Fitting a nanobody to a CASTOR ACT domain

The site on this CASTOR ACT domain-containing protein from Agaricomycetes posed a mixed chemical problem. An N-terminal loop offered prolines, polar side chains and backbone groups, while a hydrophobic patch lay beside an acidic helix end. A binder had to cover the nonpolar surface while supplying partners for any polar groups it took away from water. All complexes described here were modeled, so every binding outcome is a prediction rather than a measurement.

Target sequence: MPPPLDHPSLNLQLWTQPFFVLQLQRDEEIPSSIIELLKGGPSQFLSVTRTHEETSLVGEYHDWMPQNFKEKSTWSCIKIMGPMEHNLTGILAAFSLPLKLAEIPIFALSTWNTDYVLVPSVMAKEAVNALKEDGWAFV

Starting nanobody: EVQLVESGGGLVQAGGSLRLSCVASGILVRKVRMAWYRQPPGNERDWVATIVSILTLYADSVKGRFTVSRDNAKNTLYLQMNSLEPEDTATYYCWDFNNKIWGQGTLVTVSS

Computed backbone of the complex, before any changes:
Amino acid sequence: MPPPLDHPSLNLQLWTQPFFVLQLQRDEEIPSSIIELLKGGPSQFLSVTRTHEETSLVGEYHDWMPQNFKEKSTWSCIKIMGPMEHNLTGILAAFSLPLKLAEIPIFALSTWNTDYVLVPSVMAKEAVNALKEDGWAFV
Amino acid sequence: EVQLVESGGGLVQAGGSLRLSCVASGILVRKVRMAWYRQPPGNERDWVATIVSILTLYADSVKGRFTVSRDNAKNTLYLQMNSLEPEDTATYYCWDFNNKIWGQGTLVTVSS
């Protein structure tokens, strides 16, 4: 018999879709195609972060996207399944430690429910192995 | 074959302390997500604490009183229980999330 619901869900998921990471300058217009996706396009991971210094675009790469997106789609996404209560601390730190020790660069994003951590696609196998050796489980 | 063997349970007065041990074989405790659960008499099994990597998590009812830890050299998971209350009376189990294996349990009785 499985245990009652463990709190929280700490299982990891490696996504198969490549992810792009792009930078726009502070004053650069966000492409209208990206804005249309945010307004109601197909369900897909898309993050737009604007600061005083830059706009960062992160998301799933798809074949219809321009060549510069393809060239920047060199990341693989590991999702912490969640959902995580907002009063939990240290999850991202504990998750990222084995990746740091394996010298794997990361790009981290958080949402209301959970964290997503991108690693270079060429190092995705090493990242999964480092996490498994540290006791994390993938679904 | 993975085996988990709990020990350290017993009778203790309210306000007292106990340390539970879970000795593992067939796995390395440092490479597995482990947890403590407890089953009060006549009730369902409740989550107590989880350890994975450097992360430790606790149920609200035990925060500040219980500490989960491990000794990798002895391949043993611990639960240090302080300031025990009668409501902590239960059979305590260790759980291996990766292999989905329970230990046999160790009974803790806290008298008022």
């Amino acid at each position: 018999m499985p245990p009652p619901l463990d709190h929280p869900s700490l299982n990891l998921q490696l996504w198969t879709q490549p992810f792009f990471v792009l930078q726009l300058q502070r004053d650069e217009e966000i492409p209208s195609s990206i804005i249309e996706l945010l307004k109601g396009g197909p369900s897909q991971f898309l993050s737009v972060t604007r600061t005083h210094e830059e706009t960062s675009l992160v998301g799933e790469y798809h074949d219809w996207m321009p060549q510069n997106f393809k060239e920047k789609s060199t990341w693989s996404c590991i999702k912490i399944m969640g959902p995580m209560e907002h009063n939990l601390t240290g999850i991202l730190a504990a998750f990222s430690l084995p990746l740091k020790l394996a010298e794997i660069p990361i790009f981290a994003l958080s949402t209301w429910n959970t964290d997503y951590v991108l690693v270079p696609s060429v190092m995705a196998k090493e990242a999964v192995n480092a996490l498994k050796e540290d006791g994390w489980a993938f679904v | 074959e993975v085996q988990l063997v709990e020990s350290g349970g017993g009778l203790v007065q309210a306000g007292g302390s106990l340390r539970l041990s879970c000795v593992a074989s067939g796995i390395l405790v440092r490479k597995v997500r482990m947890a403590w659960y407890r089953q009060p008499p006549g009730n369902e099994r409740d989550w107590v604490a989880t350890i994975v990597s450097i992360l430790t998590l606790y149920a609200d009812s035990v925060k500040g009183r219980f500490t989960v830890s491990r000794d990798n050299a002895k391949n043993t998971l611990y639960l240090q229980m302080n300031s025990l209350e009668p409501e902590d009376t239960a059979t305590y189990y260790c759980w291996d999330f990766n292999n989905k294996i329970w230990g046999q349990g160790t009974l803790v009785t806290v008298s008022s």

Residues are numbered sequentially along each chain, not by an antibody scheme. In the starting nanobody's CDR1, K31 formed a salt bridge with target E133, and R33 formed one with target D6. CDR2 residues V52 to L55 lay along the hydrophobic patch, while framework residues Y37, W47 and W102 and CDR3 residues W95 and F97 met the N-terminal loop. Each trial mutated the best design so far, called the parent, and was compared with it.

Trial 1 combined R33D with N98G and was predicted to weaken binding greatly. Besides its salt bridge, R33 had rested against target L10 and hydrogen-bonded to N11 and, backbone to backbone, G135. N98 in CDR3 had only grazed target G135 and A137. The variant could not be placed reliably. An aspartate near target D6 was plausibly repelled, although the glycine may also have contributed.

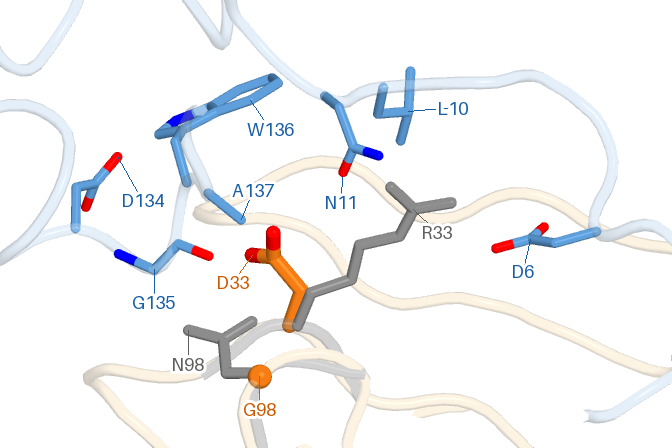
R33D and N98G laid onto the parent's pose, with old side chains in gray, new ones in orange and target residues including D6, N11 and G135 in blue. In every panel, a dashed line is a polar contact in that particular model; the text goes by what most predictions agree on, which may be fewer bonds.

Trial 2, R30S with F97L, was predicted to be neutral, and the parent was kept. CDR1 position 30 stayed marginal, while L97 gave up the phenylalanine's packing against target D6 and merely brushed P8 and S9. Binder R33 lost its salt bridge and its contact with target L10, and K31 lost its packing, but new contacts from binder W47 and L55 may have compensated.

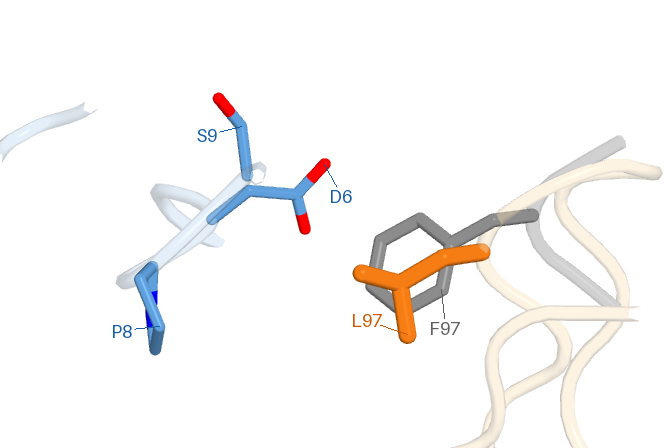
F97L beside target D6, P8 and S9.

In trial 3, R33L alone gave a far poorer predicted binder. No dependable pose emerged. Leucine is shorter than arginine and has no polar tip, which suggests that hydrocarbon alone could not serve the region around target D6 and N11.

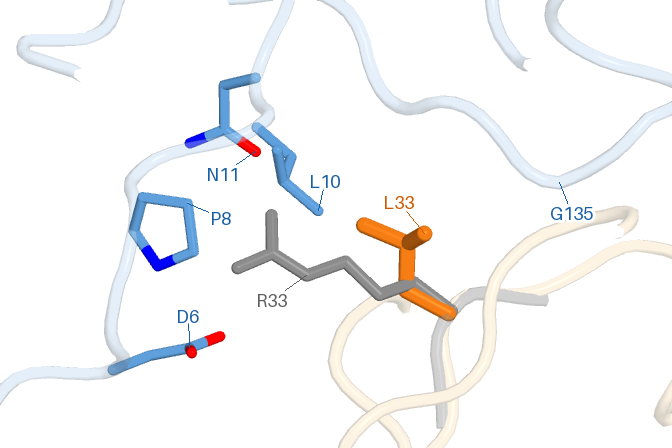
R33L laid onto the parent's pose near target D6, L10 and N11.

Trial 4 paired K31R with T50I and came out far behind in the prediction. K31 had lain against target E133, and T50 in CDR2 had scarcely reached target D6. With the variant's placement uncertain, the contacts could not show how the two mutations shared the loss.

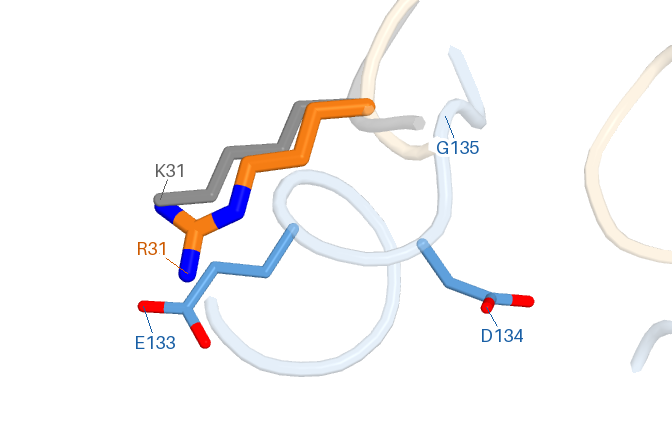
K31R with target E133, D134 and G135.

With I54V and L57V in trial 5, predicted affinity was lower. The shorter V54 kept target A94 but no longer reached L97, whereas V57 settled against target H7, L10 and L88, which leucine had only skimmed. Binder K31 also lost its packing against target E133. Reduced reach at position 54 may have outweighed the gain, but neither mutation was tested alone.

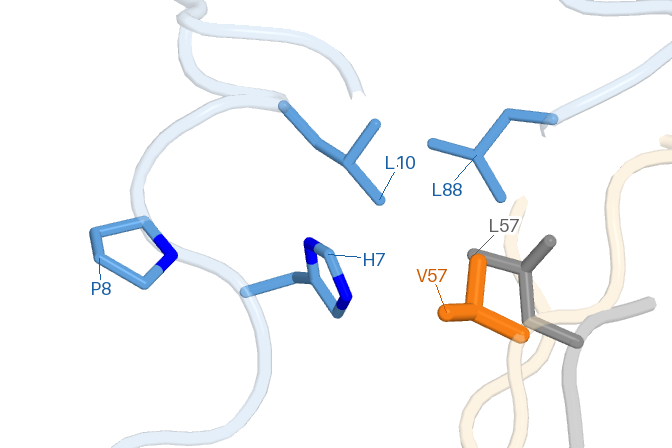
L57V among target H7, P8, L10 and L88.

Trial 6, L57F, was predicted to be deleterious. The ring contacted target L10 and I91, and binder L55 gained packing too. However, binder R33 lost its salt bridge and its hold on target L10, and binder V52 left target G135. The bulkier side chain may have unsettled its neighbors, though the same R33 losses had been tolerated in trial 2.

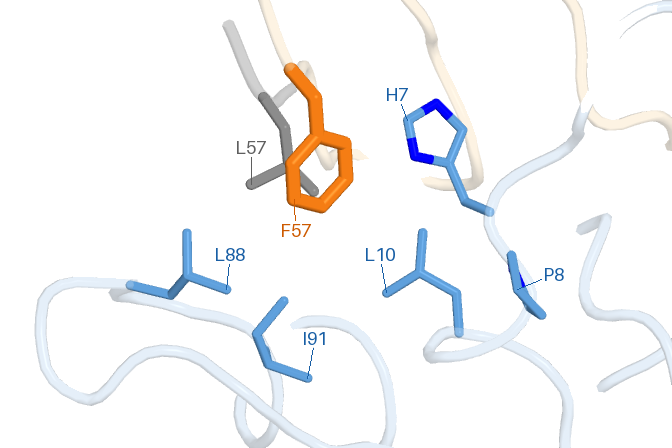
L57F near target H7, L10, L88 and I91.

Trial 7 tested K31R alone, which was predicted to weaken binding. Arginine preserved the salt bridge with target E133 but not the lysine's packing against it, suggesting that fit mattered as well as charge. The loss was smaller than in trial 4, so T50I had probably added to the damage there.

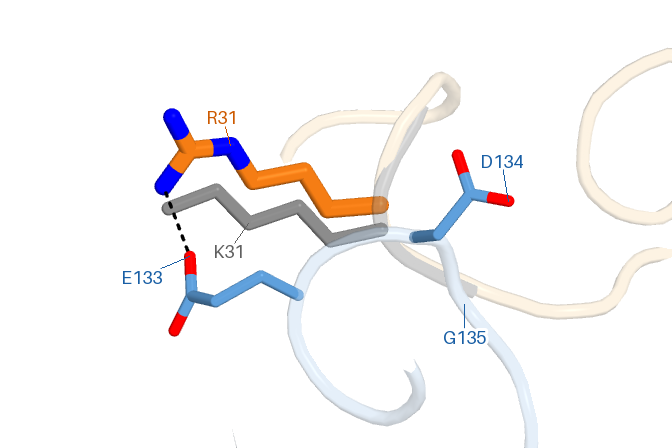
K31R beside target E133, D134 and G135.

In trial 8, S53A and N98Q made predicted affinity much lower. S53 had hydrogen-bonded to target D134 and leaned against W136, and the variant found no convincing pose. Removal of the hydroxyl is a reasonable explanation, but it was not separated from the change at position 98.

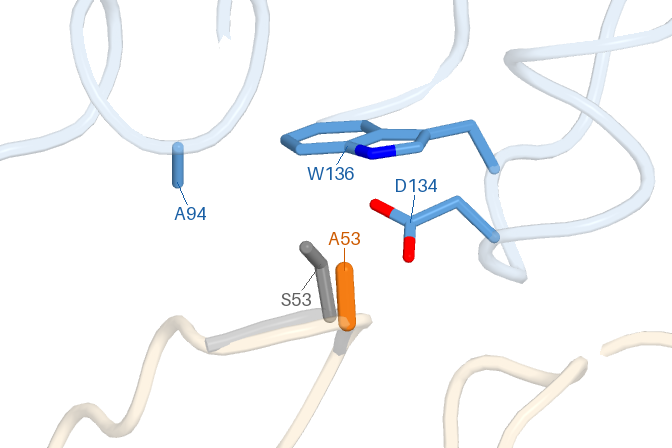
S53A laid onto the parent's pose near target A94, D134 and W136.

R33N, in trial 9, came out far behind in the prediction. The model gave no trustworthy arrangement. Asparagine can form hydrogen bonds, but it is uncharged and was probably too short to span target D6, L10 and N11 as arginine had.

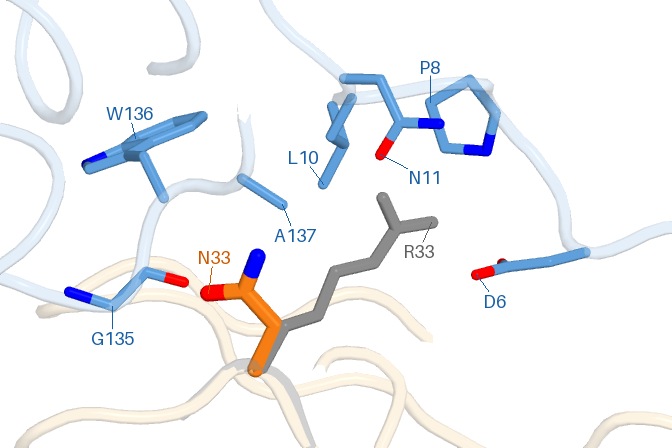
R33N laid onto the parent's pose near target D6, L10, N11 and G135.

Trial 10 joined R30F to L55I and was predicted to be strongly deleterious. R30 had been peripheral, whereas L55 had rested on target L10 and I91. The variant's pose was unresolved. Isoleucine branches closer to the backbone and may have fitted the patch badly, or replacing a positive charge with a ring near target E133 and D134 may have been costly.

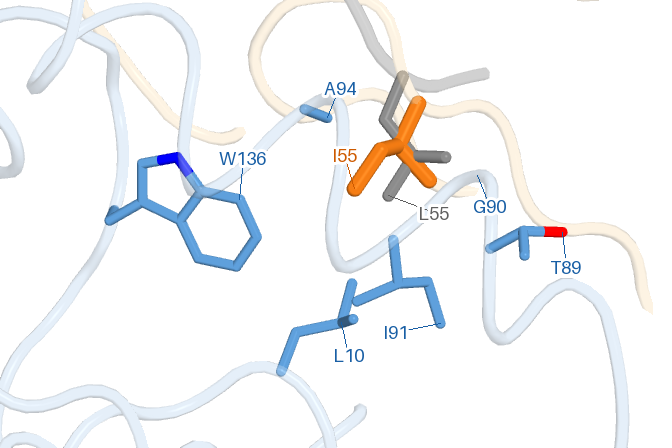
L55I with target L10, G90, I91 and A94.

Trial 11, I54M with L55V, produced a much poorer predicted binder. The original pair had covered target L10, I91, A94 and L97, and no reliable complex was found without it. Both replacements were hydrophobic, so shape seemed to matter here. As in trial 10, position 55 received a side chain branched near the backbone, but again alongside another mutation.

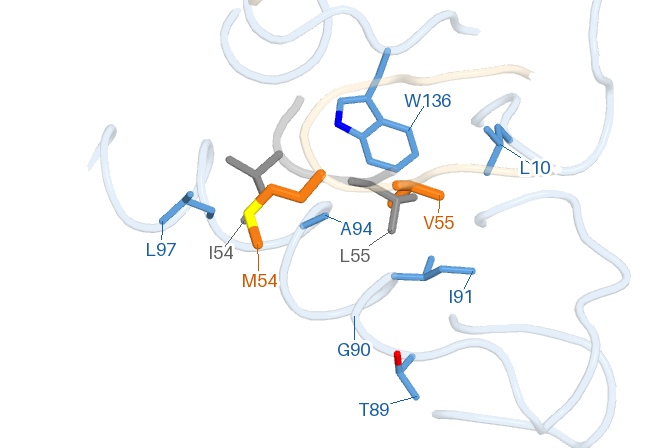
I54M and L55V near target L10, I91, A94 and L97.

In trial 12, K31Y and R33K were predicted to weaken binding sharply. The variant could not be positioned with confidence. Tyrosine could not reproduce the salt bridge to target E133, and lysine at position 33 kept the charge but lacked arginine's broad hydrogen-bonding group. Either change could have been responsible.

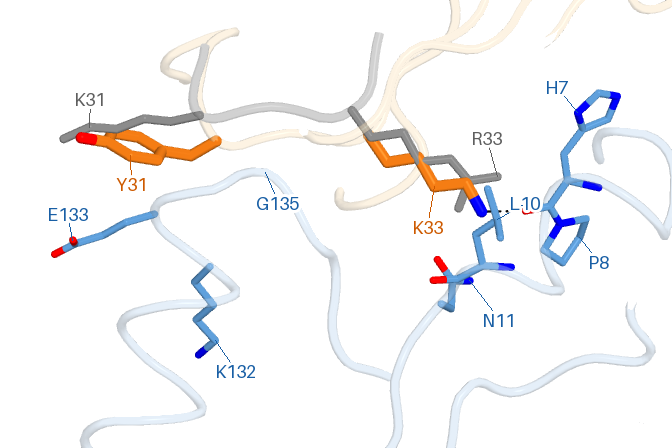
K31Y and R33K with target L10, N11, E133 and G135.

Trial 13 introduced A35Y, which was predicted to strengthen binding. The alanine, at the end of CDR1, had made no steady contact. Tyrosine hydrogen-bonded to the backbone of target L5 and D6, and both packed against and hydrogen-bonded to H7. Binder Y37, W47 and T50 also gained contacts with this loop, although binder L55 lost target L10. The ring apparently filled unused space while its hydroxyl satisfied polar groups on the loop. This variant became the parent.

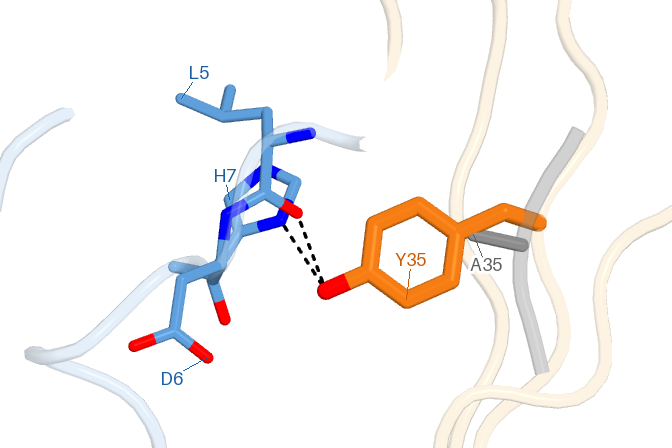
A35Y beside target L5, D6 and H7.

Trial 14 added L55F and N98H and came out ahead in the prediction. Where the parent's L55 had packed only against target I91, F55 reached L10, L88, G90, I91 and A94, while binder L57 gave up target L10. H98 remained at the fringe, near target G135 to A137. Fuller coverage of the hydrophobic patch is a likely explanation, although the mutations were not tested separately. Both were carried forward with A35Y.

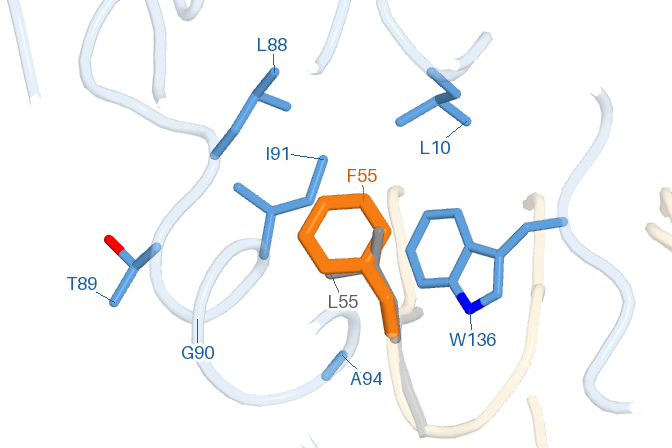
L55F among target L10, L88, G90, I91 and A94.

In trial 15, R30N and L57M left predicted affinity about the same. N30 remained peripheral, M57 kept target H7 while exchanging L88 for L10, and binder H98 gained a hydrogen bond to the backbone of target G135. These shifts seemed to amount to an even trade, and neither mutation was retained.

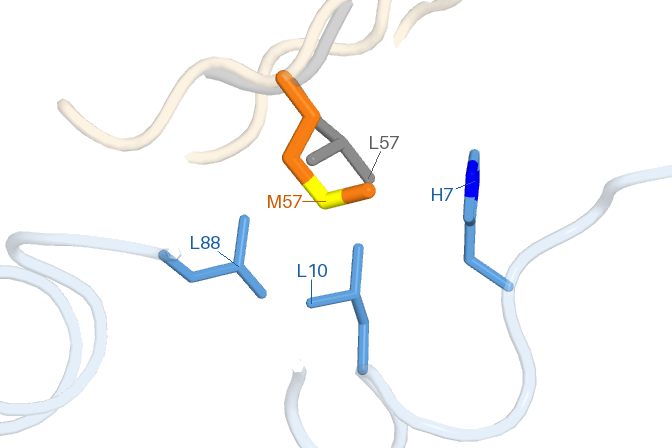
L57M near target H7, L10 and L88.

Trial 16, T50K, gave a far poorer predicted binder. T50 had sat lightly beside target H7 and L10, but the variant adopted a different pose, with K50 just reaching target E133, D134 and G135. The original interface probably could not accommodate a long, charged side chain there, and the parent stood.

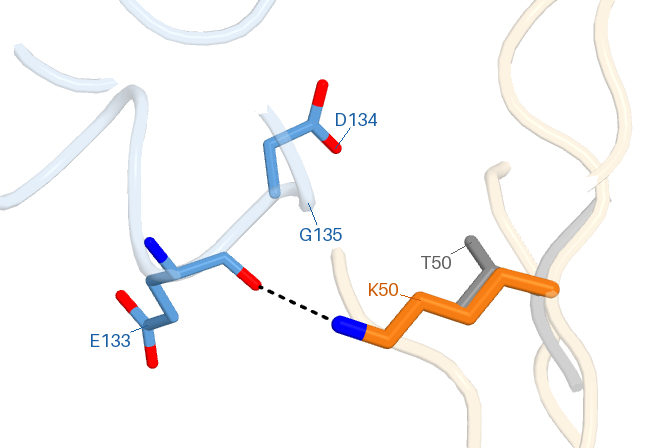
T50K with the parent laid onto the new pose, near target E133, D134 and G135.

The best design came from trial 14 and carried A35Y, L55F and N98H. It was a better predicted binder than the starting nanobody, and its interface was modeled with moderate confidence.

Final nanobody: EVQLVESGGGLVQAGGSLRLSCVASGILVRKVRMYWYRQPPGNERDWVATIVSIFTLYADSVKGRFTVSRDNAKNTLYLQMNSLEPEDTATYYCWDFHNKIWGQGTLVTVSS

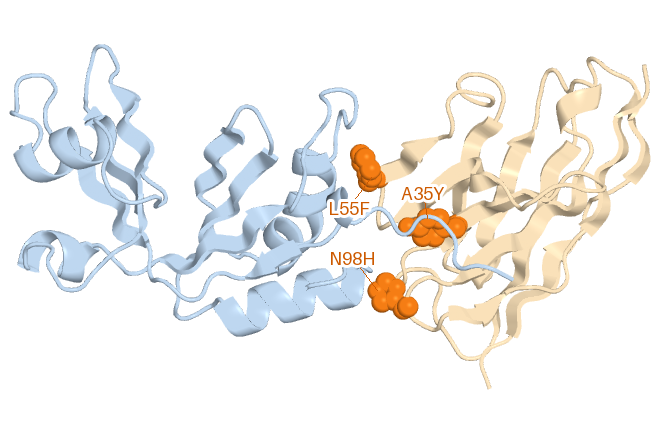
The final complex, with the target in pale blue, the binder in pale orange and the side chains from A35Y, L55F and N98H as orange spheres.

Along the target's N-terminal loop, the predictions favored side chains that combined packing with hydrogen bonding: arginine at binder position 33 and tyrosine at 35, supported by the aromatic Y37, W47, W95, F97 and W102. In the final model R33 bonded to the backbone of target D6 instead of forming a salt bridge, so its reach and hydrogen bonds may have mattered more than that ion pair. On the hydrophobic patch, the favored design placed isoleucine at 54, phenylalanine at 55 and leucine at 57. At the acidic edge it kept lysine at 31 for target E133 and a serine hydroxyl at 53 for target D134.

The predictions argued against replacing R33, exchanging K31 for arginine, putting phenylalanine at 57, or putting lysine and probably isoleucine at 50. Less certainly, because the evidence came from paired mutations, they also disfavored removing the hydroxyl at 53, reshaping I54, and using valine or isoleucine at 55.